Side-chain replacements in a minibinder against a Knr4/Smi1-like protein

The target is a Knr4/Smi1-like domain-containing protein from Bacillota, possibly a single domain of it.

Target sequence: MDDLFEHFQTLSMDKSLLSLEPGSIEFPYFCYPVNAVPIGFEGCILYCFLPEYGGMVFAANPESCADRCVYPLAQTFSDFLRLILACGSANPVEQIAWMSRELFENHLRAERAIQTEAQKAALELLQGTFGLTPMEDPFAYVKALQASFDDSKIQYSDEYYDCTGLERPGQE

Starting binder, 84 residues: MSRKERDRIVEERLEEVLSDPGLTKEELREKIEAIFNEFVYLDEELKGMLDRVLSKFFKFGIFDVDTQKKVIMLIYREARRRNR

The predicted pose of the binder on its target:
Amino acid sequence: MDDLFEHFQTLSMDKSLLSLEPGSIEFPYFCYPVNAVPIGFEGCILYCFLPEYGGMVFAANPESCADRCVYPLAQTFSDFLRLILACGSANPVEQIAWMSRELFENHLRAERAIQTEAQKAALELLQGTFGLTPMEDPFAYVKALQASFDDSKIQYSDEYYDCTGLERPGQE
Amino acid sequence: MSRKERDRIVEERLEEVLSDPGLTKEELREKIEAIFNEFVYLDEELKGMLDRVLSKFFKFGIFDVDTQKKVIMLIYREARRRNR
Repeated sequence: MDDLFEHFQTLSMDKSLLSLEPGSIEFPYFCYPVNAVPIGFEGCILYCFLPEYGGMVFAANPESCADRCVYPLAQTFSDFLRLILACGSANPVEQIAWMSRELFENHLRAERAIQTEAQKAALELLQGTFGLTPMEDPFAYVKALQASFDDSKIQYSDEYYDCTGLERPGQE
Repeated sequence: MSRKERDRIVEERLEEVLSDPGLTKEELREKIEAIFNEFVYLDEELKGMLDRVLSKFFKFGIFDVDTQKKVIMLIYREARRRNR
């Protein structure tokens, strides 16, 4: 992992304000890749690194409306933080996987309208600590990443294939 | 009855219910739970997941039956996994 993630872990902030709650993968949902390194949780949604993909950030969501339950959100952890700065939390970033641009922009407007002072303060601390700028076009960034993504290295459990009905690699 | 055959039956029953445009969220939830209860037990966590998924459909206007069925089937298969 890079030094930026280690620094992020040591920040004295309530990371639930960014939709990155603490938690454990001791009892994973079926879709959680077996080698996942947790960044944080939003209920059943796991935000994580997959060692097979270096520093790329993923979501694993057993309730996903996307075609798959596991998909990349950002090429690097730095870009993931820039997406959070642009979107207010990890929640709207994850939802890009199945939204149109219009739906995403409407959702983001609604989220901004109910943003609390604590959430704003968390984003200011994040930005001030790392000196990062918000992602200019988060929707385009995530869609492009997902459109070009090669999922062949994802290490799924046997339960994943049983639960989804998807064919194991090499049987497609 | 094979797992694949049960999945097909559940999917067919869900498609019938999801194709009814007159159902409220609560009516839809009740009918989906009734279908599931023929095959699996839904614990409180999974009932919560179903409620959240249905709320998402109504909040964001996700009314495509194939999309809805796919997401709801994830909950069914998770219940089946836990019931083993």

The target's site includes loops bearing Tyr29, Phe30 and Pro62 through Asp67, a hydrophobic patch around Trp98, Met99 and Leu103, and an acidic stretch with Glu159 and Asp162 beside Cys163. All structures and binding changes here come from a computational model, not from measurement. Each trial makes a replacement in the baseline, the best binder so far.

How should K70Q rank against the baseline in binding the target?

Prediction: About level, so the baseline stays. On the binder's fourth helix, Gln70 hydrogen-bonds to the backbone of target Ala66 just as Lys70 does, suggesting that this bond needs no positive charge. Binder Arg77 loses touch with target Thr164 at no evident cost.

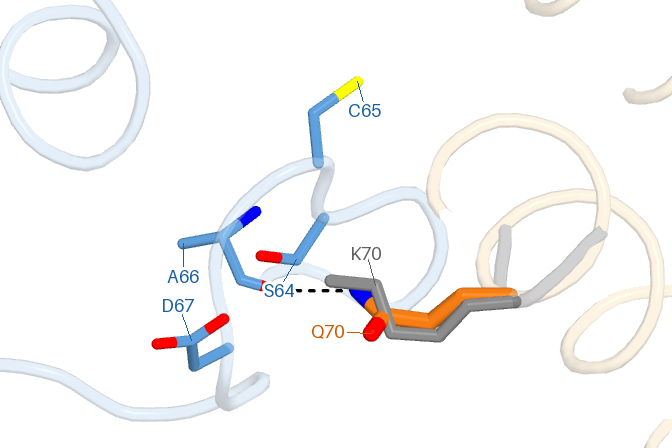
K70Q beside target Ser64 to Asp67, with the old side chain gray, the new one orange and target residues blue. Each close-up shows one of several predicted models, with close polar atoms joined by dashes; the text follows the consensus of the predictions, so the two can differ.

Does binding survive K70R intact?

Prediction: Yes, and it improves, making this the baseline. Arg70 keeps the bond to target Ala66 and also reaches the backbone of Cys65. Its broad guanidinium group probably spans neighboring carbonyls more readily than lysine or glutamine can.

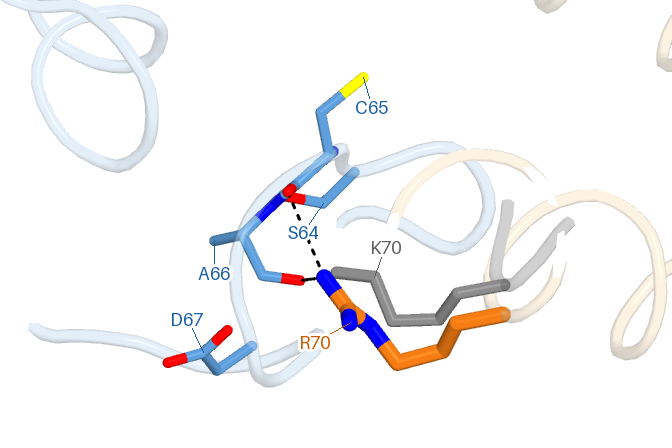
K70R beside target Ser64 to Asp67.

Would I62V be worth keeping for binding?

Prediction: Yes, binding improves, and it joins the baseline. In the loop before the binder's fourth helix, Ile62 rests against target Cys65 and Trp98, whereas Val62 meets Leu103. Binder Phe63 takes over the Cys65 and Trp98 contacts, so the smaller residue may let the loop settle better. Binder Arg3 gains a bond to the backbone of target Asp162, while binder Lys56 lets go of target Glu63 and Cys65.

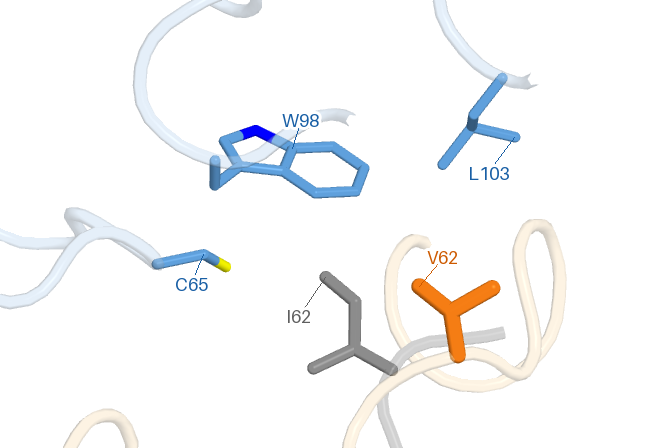
I62V with target Cys65, Trp98 and Leu103.

Where should F60L rank against the baseline?

Prediction: Far below, so it is dropped. On the binder's third helix, Phe60 lies against target Trp98, Met99, Leu103 and His107. Leu60 reaches only Trp98. Though still hydrophobic, it apparently covers too little of the patch to replace the ring.

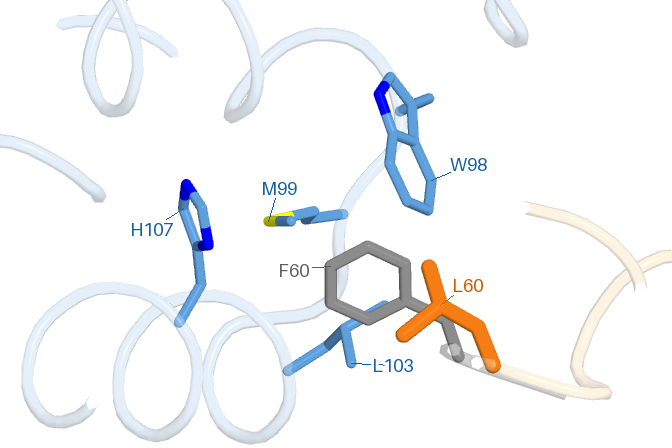
F60L with target Trp98, Met99, Leu103 and His107.

Does binding hold up after R3K?

Prediction: Yes, about as before, and the baseline stays. On the binder's first helix, Arg3 and Lys3 both hydrogen-bond to the backbone of target Asp162. Either long, basic side chain seems adequate.

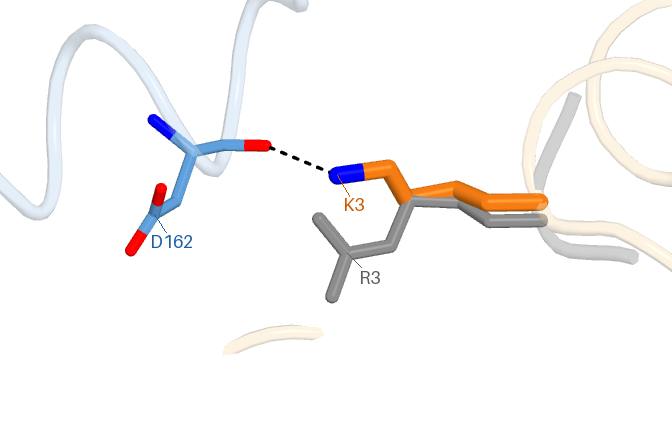
R3K near target Asp162.

If V62F were adopted, would binding benefit?

Prediction: No, it declines sharply, so Val62 remains. Phe62 adds target Trp98 to the Leu103 contact, but binder Arg3, Leu74 and Arg80 lose contacts with target Asp162, Cys69 and Cys163, respectively. The bulky ring may shift the binder, trading a local gain for distant losses.

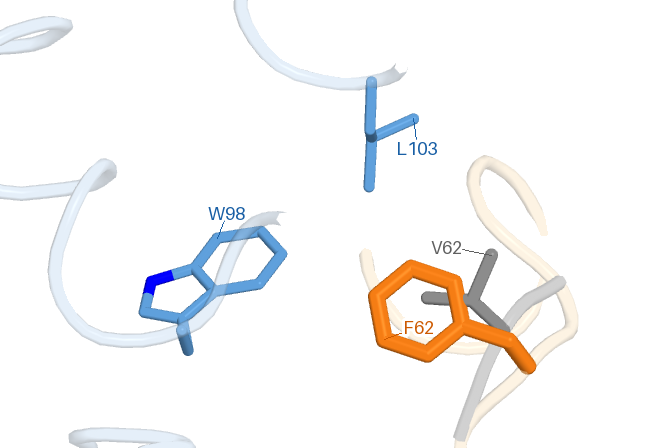
V62F with target Trp98 and Leu103.

How should R52K compare with the baseline in binding?

Prediction: Far worse, so Arg52 stays. Both residues form a salt bridge from the binder's third helix to target Glu63, so the contacts do not explain the drop. Arginine may pair with the carboxylate in a better geometry.

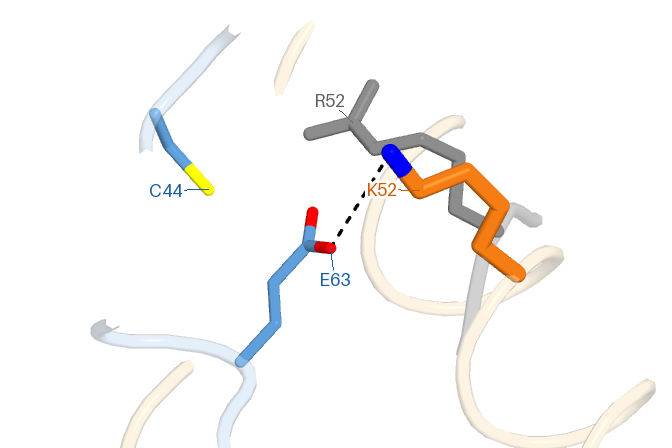
R52K with target Cys44 and Glu63.

Does binding come through R77E intact?

Prediction: No, it weakens greatly, and the replacement is dropped. Arg77, on the binder's fourth helix, leans on target Cys163. With Glu77 the model cannot place the binder reliably, so its contacts are unknown. Repulsion from the target's nearby acidic residues is a plausible cause.

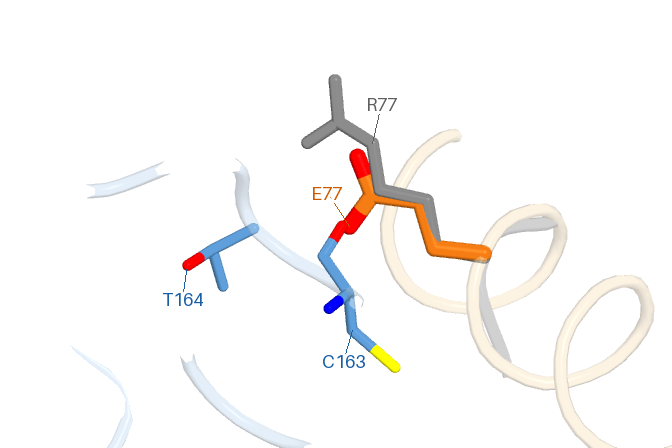
R77E laid onto the earlier design's pose, near target Cys163 and Thr164.

Would F60R be worth adopting for binding?

Prediction: No, binding falls steeply, and Phe60 stays. The variant has no dependable bound arrangement to inspect. Arginine would bring a charge where the ring covers target Trp98, Met99, Leu103 and His107, probably a poor match for this largely nonpolar surface.

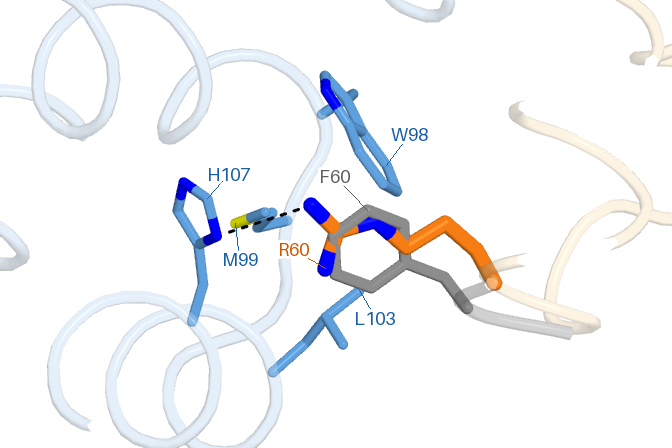
F60R with target Trp98, Met99, Leu103 and His107.

How should M49L rank against the baseline?

Prediction: Below it, so Met49 stays. From the binder's third helix, methionine touches target Tyr29, Pro62 and Glu63. Leu49 exchanges Pro62 for Cys44, and its branched shape may fit less comfortably than the flexible methionine.

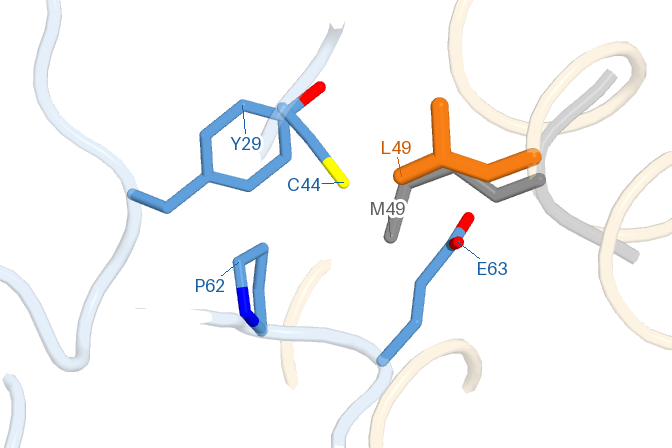
M49L among target Tyr29, Cys44, Pro62 and Glu63.

Does binding survive V71K?

Prediction: No, it weakens greatly, so Val71 remains. On the binder's fourth helix, valine sits against target Cys65. Lys71 keeps that contact and bonds to the backbone of target Ser64 and Ala66, while binder Glu45, Lys56 and Leu74 gain packing. However, binder Arg70, Arg3 and Leu74 lose their holds on target Ala66, Asp162 and Cys69, respectively. Fitting a long, charged chain here seems to cost more than its new bonds return.

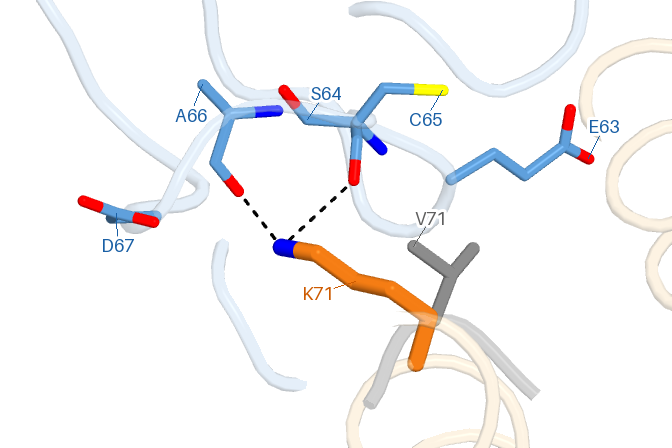
V71K beside target Glu63 to Asp67.

If M49H were adopted, would it be worth keeping for binding?

Prediction: Not especially; binding barely changes, and the baseline stays. Like leucine, His49 trades target Pro62 for Cys44, but it also hydrogen-bonds to Tyr29 and Glu63. Those bonds may offset the altered packing.

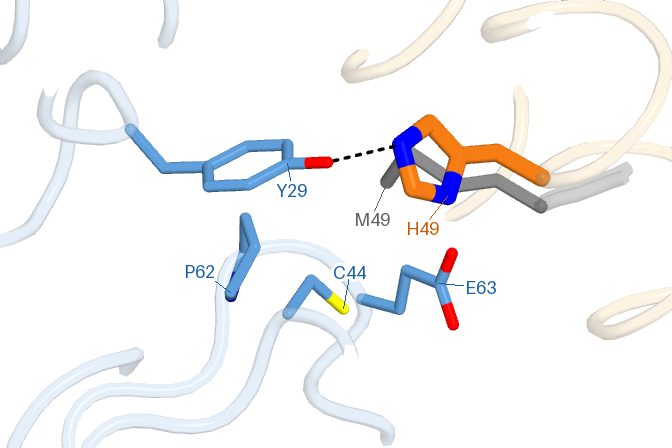
M49H among target Tyr29, Cys44, Pro62 and Glu63.

Where should R77L rank in binding the target?

Prediction: Above the baseline, which it now becomes. Leu77 keeps arginine's contact with target Cys163 and takes over Phe30 from binder Leu74. Binder Val62 also gains target Trp98, and binder Val71 gains target Glu63. Given the glutamate result, this spot seems to favor nonpolar packing, tolerate a positive charge and resist a negative one.

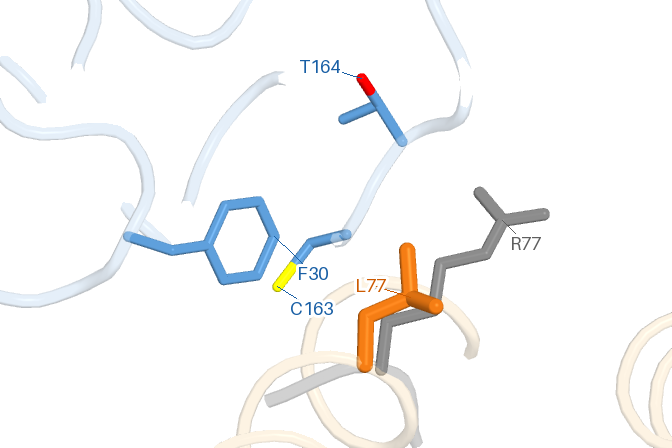
R77L with target Phe30, Cys163 and Thr164.

Does binding stay intact with V62D?

Prediction: No, it weakens, so Val62 stays. Valine now nestles against target Trp98 and Leu103, whereas Asp62 only grazes Leu103. A carboxylate is probably costly to shield from water here and offers little packing.

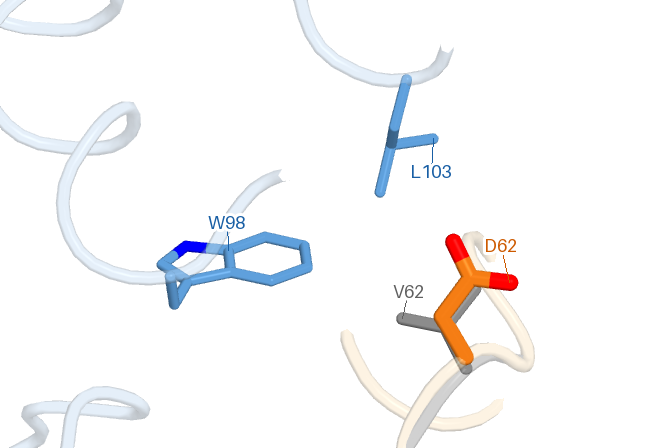
V62D with target Trp98 and Leu103.

Would A34K be worth keeping for binding?

Prediction: Not especially; binding is about the same, and Ala34 stays. Neither side chain, on the binder's second helix, makes lasting contact with the target, which likely explains the indifference.

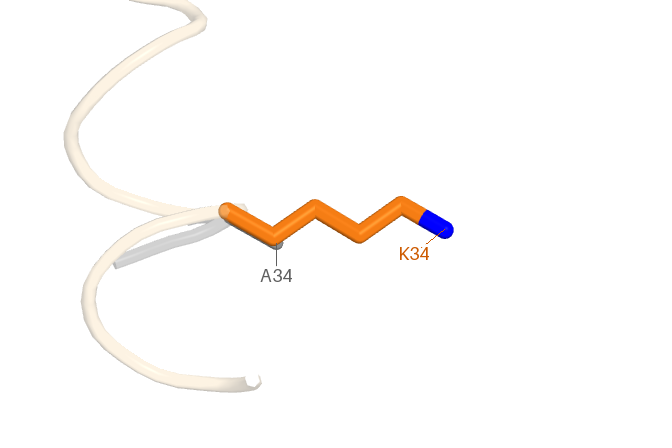
A34K, with no target residue close enough to draw.

The best design carries I62V+K70R+R77L and is predicted to bind far better than the start, with a confidently modelled interface.

Final binder: MSRKERDRIVEERLEEVLSDPGLTKEELREKIEAIFNEFVYLDEELKGMLDRVLSKFFKFGVFDVDTQKRVIMLIYLEARRRNR

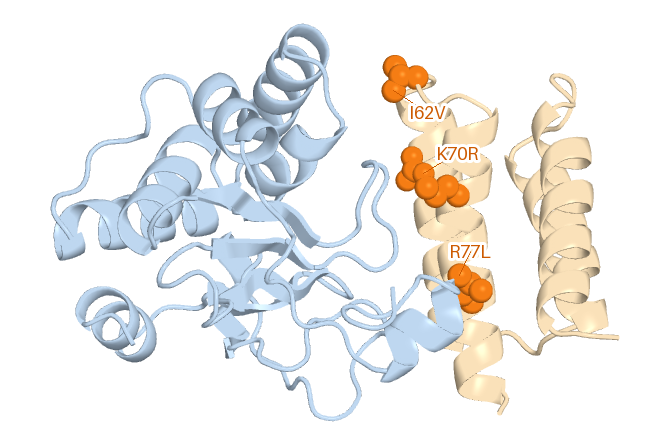
The whole final complex, with the target pale blue, the binder pale orange and side chains that differ from the start as orange spheres.

For this target, the predictions favor an aromatic ring at binder position 60 and a small hydrophobic residue at 62, both against target Trp98 and Leu103, with binder Phe63 packing alongside. They favor arginine at binder 52 for target Glu63, and at binder 70 for the target backbone near Ala66. Valine suits binder 71 against target Cys65, and leucine suits binder 77 against target Phe30 and Cys163. Methionine or histidine serves at binder 49, beside target Tyr29. Binder Glu45, Glu78, Arg80 and Arg81 add polar contacts, but their importance is untested.

In the binder, the predictions argue against leucine or arginine at 60, a bulky ring or an acid at 62, lysine at 52 or 71, glutamate at 77 and leucine at 49. Extra contacts at a replaced residue are best judged alongside what the rest of the interface loses.